# A nanobody against an Xre/MbcA/ParS-like antitoxin domain

The surface this nanobody covers is made of two helical stretches and the loops that follow them. One loop presents a pair of neighbouring phenylalanines, while the other forms the polar tail of the chain. The target is an antitoxin Xre/MbcA/ParS-like toxin-binding domain-containing protein from Sphingobacteriaceae.

Target sequence: MTIAQANLLKTIPSRVDTNITLGMIKADKVGPQHLQAIKDLTLFNDEKISDWLDISVKTFRSYKKPHSIIKARIKEHAVMALSLIKHGIEVFGTNENFATWLEKENFFFDKKAPIEFMDTHSGIKFIDDRLTGIEYGDNA

Starting nanobody (VHH): QLQLVESGGGLVQAGGSLRLSCTASGDPGIMGWFRQGPGKEREFVALIIVADGSTYYADSVKGRFTISRDNAKNTLYLQMNSLKSEDTAVYYCAAITRADPLNNVWGKGTRVTVSS

Residues are numbered sequentially along each chain, without an antibody numbering scheme. All structures and binding effects here are computed, not measured, and may be mistaken.

At the start, binder I30, F34, L47, A94, I96 and N104 surround target F108, while binder F34, R42 and W106 meet target F107. Binder E41 forms a salt bridge with target K111, and binder D27 holds target D138 through backbone hydrogen bonds. Each variant is made from, and compared with, the best sequence so far, called the working design.

## L102M

What happens when binder L102 becomes a more flexible methionine? Predicted affinity stays about the same. Both residues rest against target T100 and W101 and make a backbone hydrogen bond with target K104. Methionine gives up packing against K104 and reaches target F92, apparently an even trade, so leucine stays.

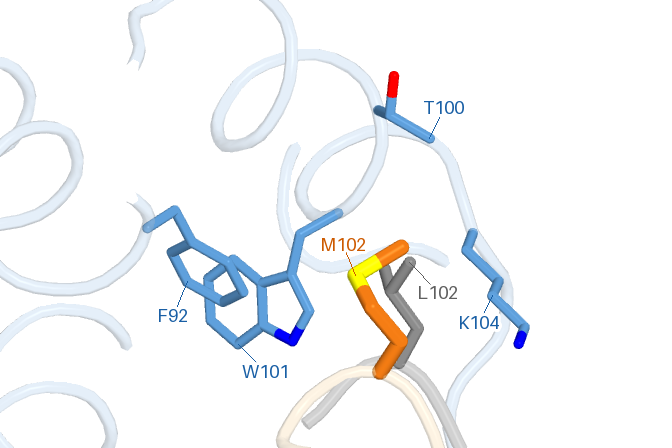
L102M beside target F92, T100, W101 and K104, with the old side chain in gray, the new one in orange and target residues in blue. These views use one predicted model apiece and draw its polar contacts as dashes; some don't hold up in repeat predictions, and the text doesn't count them.

## A99R

Does a long, charged arginine in place of binder A99 make a difference? Hardly any shows in predicted affinity. Alanine sits against target N139, whereas arginine only grazes target A140, and binder D27 loses its packing on target D138. The new charge finds no salt bridge, and the replacement is set aside.

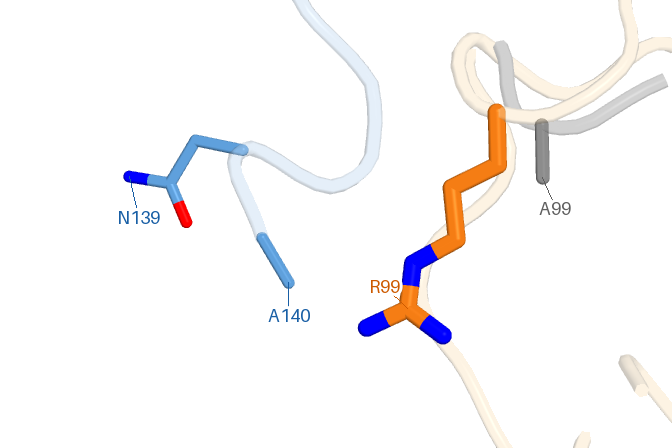
A99R with target N139 and A140.

## Y56S

What follows from shrinking binder Y56 to serine? Predicted affinity increases, and Y56S enters the working design. Tyrosine makes a hydrogen bond to target D129, while serine merely brushes target R130. These contacts do not explain the gain, though accommodating the large ring may cost more than its hydrogen bond returns.

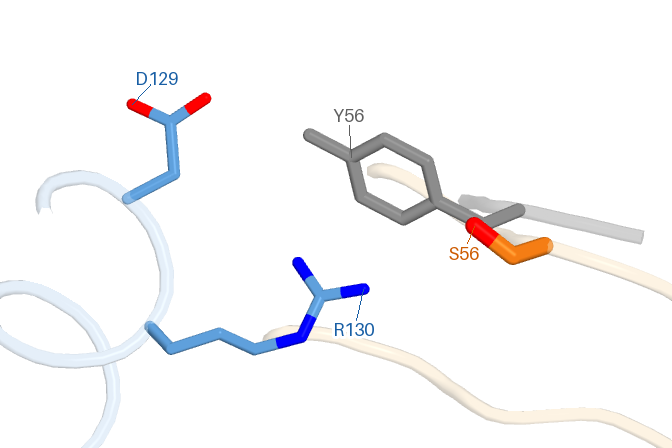
Y56S with target D129 and R130.

## A51Q

How does the interface respond to glutamine in place of binder A51? Predicted affinity is essentially unchanged. Glutamine lies against target Y136, just as alanine does, and its longer polar side chain picks up no further partner. The working design keeps alanine.

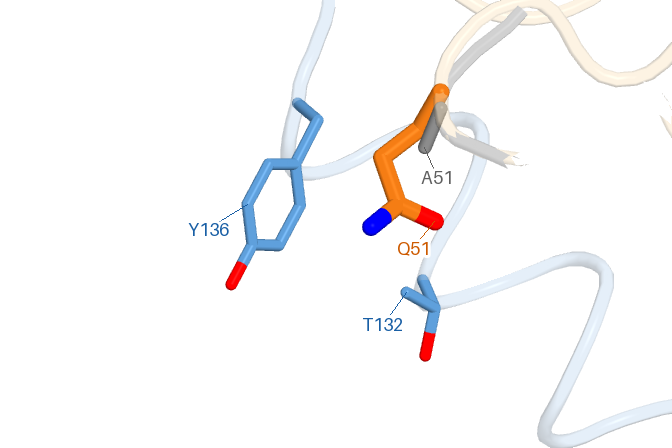
A51Q near target T132 and Y136.

## P28V

What if binder P28 exchanges its rigid ring for valine? Predicted affinity decreases, so proline remains. Proline has only glancing contact with target G137 and D138. Valine makes backbone hydrogen bonds with D138, which also gains packing from binder V50 and a salt bridge from binder R69. Meanwhile, binder D27 loses its backbone-to-backbone bond with that aspartate. The rearrangement looks attractive, and the contacts alone do not account for the decline.

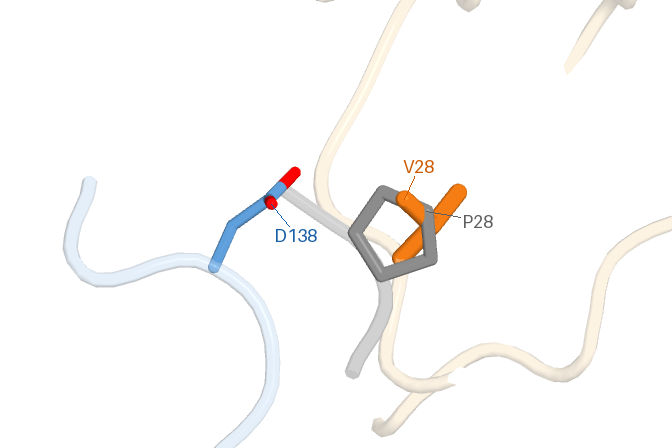
P28V with target D138.

## D27S

Binder D27 carries a negative charge, so what does a neutral serine do there? It leaves predicted affinity about level and is not kept. The backbone-to-backbone hydrogen bond with target D138 survives, joined by another bond involving backbone. Removing a like charge near D138 might be expected to help, but this position seems to work mainly through its main chain.

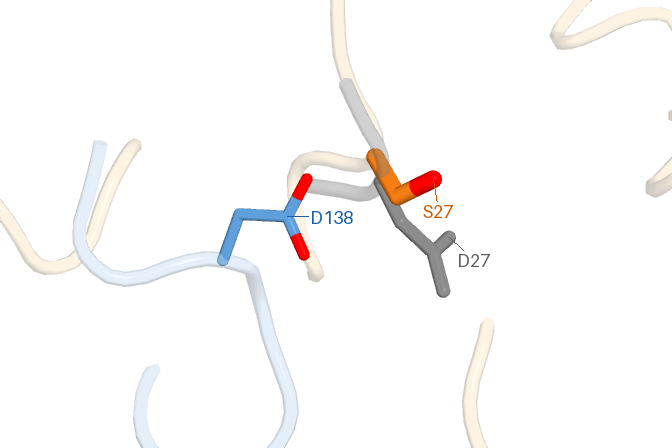
D27S with target D138.

## G32L

What comes of giving binder G32 a leucine side chain? Predicted affinity decreases sharply. Glycine only just touches target F108, and with leucine the nanobody can no longer be placed reliably on the target. There are thus no new contacts to interpret. Glycine, which is retained, may leave room for F108 or for the binder residues around it.

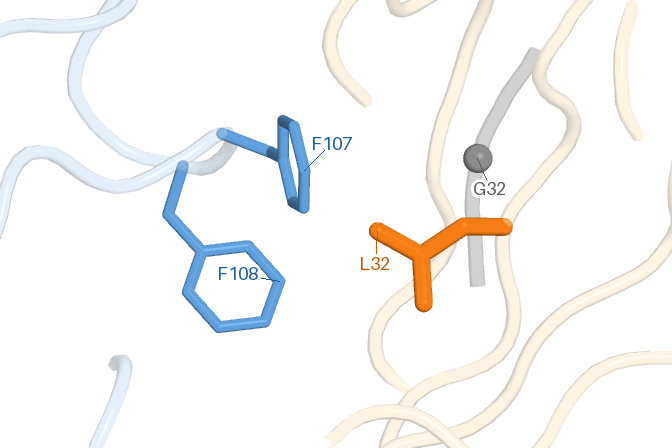
G32L near target F107 and F108.

## L102M with S56 present

Does methionine at binder position 102 behave differently now that the working design carries S56? Again, predicted affinity scarcely moves. Methionine preserves the contacts with target T100, W101 and K104 and adds target F92, while binder A99 gains packing and a backbone hydrogen bond with target N139. The extra contacts bring no clear advantage, and leucine stays.

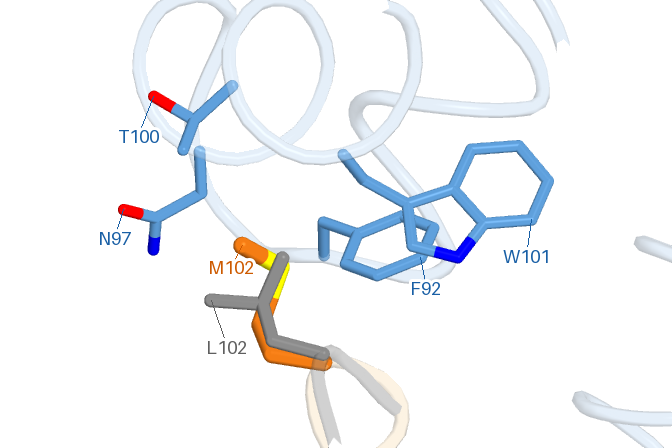
L102M among target F92, N97, T100 and W101.

## A51Y

How does an aromatic tyrosine fare in place of binder A51? The result is an increase in predicted affinity, so A51Y joins Y56S in the working design. Where alanine meets only target Y136, tyrosine also covers target T132 and G133, and binder I30 gains contact with target I134. A broad ring plausibly suits the helix surface left open by G133, which has no side chain. That would also explain why the added length of glutamine is not enough.

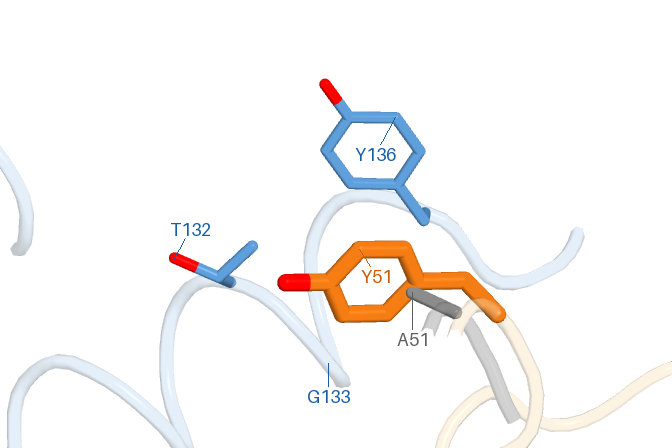
A51Y with target T132, G133 and Y136.

## L47F

What does a ring do at binder L47, with phenylalanine replacing leucine? Here predicted affinity decreases by a wide margin, and the variant is dropped. Either side chain packs against target F108 and R130. With phenylalanine, however, binder I30 loses target I134, and binder N104 loses a hydrogen bond to target N106. The bulkier ring probably disturbs the fit of the surrounding interface.

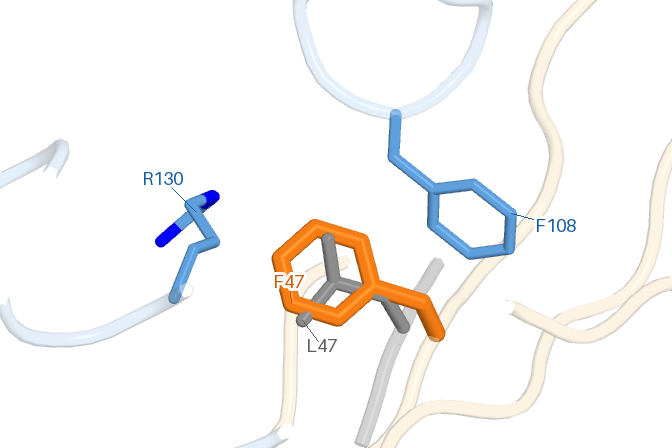
L47F with target F108 and R130.

## L47Y

And if binder L47 becomes tyrosine? Predicted affinity decreases relative to the working design, though less than with phenylalanine. Tyrosine keeps the packing against target F108 and R130 and adds a hydrogen bond to R130. That bond may repay part of the cost of a ring, but leucine appears to have the better shape and is kept.

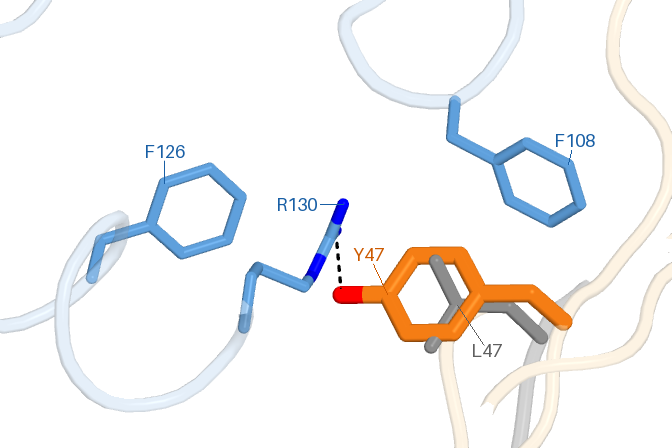
L47Y near target F108, F126 and R130.

## I30Y

What is the effect of tyrosine in place of binder I30? A large decrease in predicted affinity follows, and isoleucine stays. Both residues contact target F108, R130, G133 and I134. Binder P101 gains packing against target I134, but the hydrogen bond from binder N104 to target N106 disappears, as it does with L47F. This suggests that the cluster around F108 has little room for extra bulk.

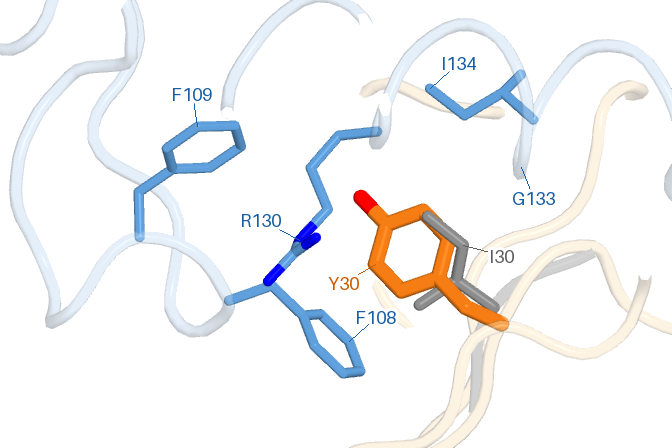
I30Y among target F108, F109, R130, G133 and I134.

## R98K

Does it matter if lysine supplies the positive charge of binder R98? Predicted affinity holds roughly steady. Arginine lies against target I134, E135 and N139 and donates a hydrogen bond to the backbone of E135. Lysine retains only the packing against E135, and binder D27 stops packing against target D138. The lost contacts seem to contribute little, but with nothing gained, arginine remains.

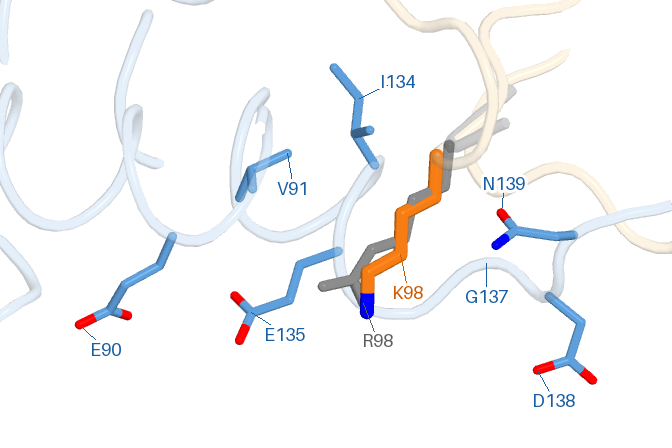
R98K near target residues including I134, E135, D138 and N139.

## I49N

What happens when hydrophobic binder I49 becomes polar asparagine? This replacement decreases predicted affinity and is left behind. In the working design, isoleucine rests against target R130, whereas asparagine barely reaches target D129 and G133. Binder D27, I30 and Y51 also lose packing against target D138, I134 and G133, respectively. Isoleucine probably suits the hydrocarbon portion of R130 and helps seat its own neighbours.

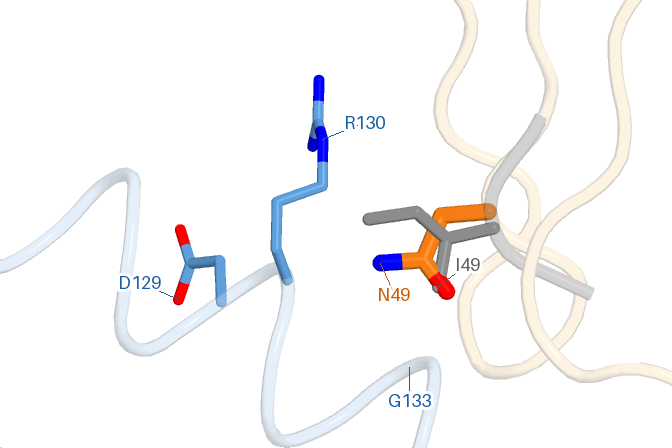
I49N with target D129, R130 and G133.

## P28T

How does threonine compare with binder P28? Predicted affinity increases, and P28T is carried forward. Proline only skims target G137, while threonine makes both a backbone and a side-chain hydrogen bond to target D138. As with valine, binder V50 packs against D138, binder R69 forms a salt bridge with it, and binder D27 loses its backbone-to-backbone bond.

Threonine resembles valine in shape, so its hydroxyl is a plausible reason for their opposite outcomes. The comparison is imperfect, because only the threonine variant also carries A51Y.

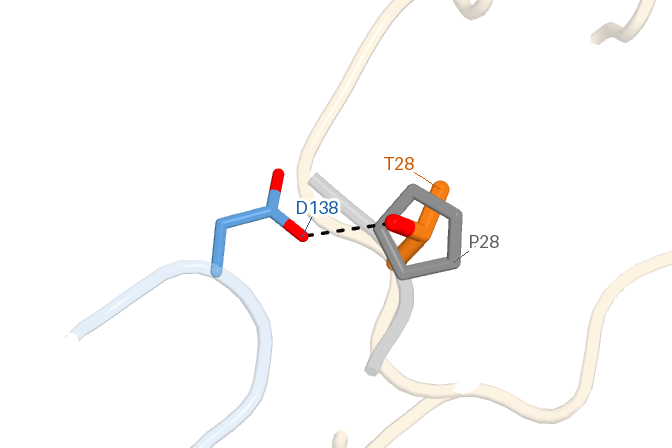
P28T with target D138.

## What this target wants from a binder

The best design of the series is Y56S+A51Y+P28T, with predicted affinity far above that of the start and a confidently modelled interface.

Final sequence: QLQLVESGGGLVQAGGSLRLSCTASGDTGIMGWFRQGPGKEREFVALIIVYDGSTSYADSVKGRFTISRDNAKNTLYLQMNSLKSEDTAVYYCAAITRADPLNNVWGKGTRVTVSS

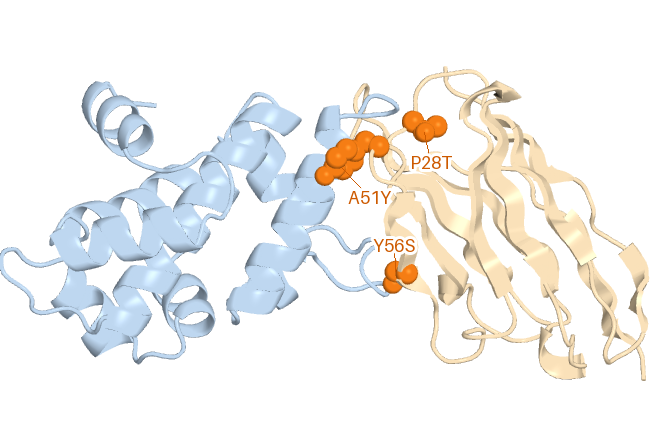
The whole final complex, with the target in pale blue, the binder in pale orange and the side chains of Y56S+A51Y+P28T as orange spheres.

The predictions favor a closely fitted hydrophobic cluster around target F107, F108 and the helix bearing R130. On the binder, that means branched aliphatic side chains at I30, L47 and I49, with glycine at 32. Aromatic rings at 30 or 47, leucine at 32 and asparagine at 49 all decrease predicted affinity and are best avoided. Binder F34, R42, A94, I96, N104 and W106 complete the cluster, with E41 pairing with target K111, although no variant tests these positions.

Around this core, the predictions favor a small serine at binder position 56, a tyrosine at 51 to cover target T132, G133 and Y136, and a threonine rather than valine at 28 to hydrogen-bond with target D138. The replacements tried at binder positions 27, 98, 99 and 102 make little predicted difference, even when contacts come or go. Added bulk is favored only where it appears to find open surface to lie against.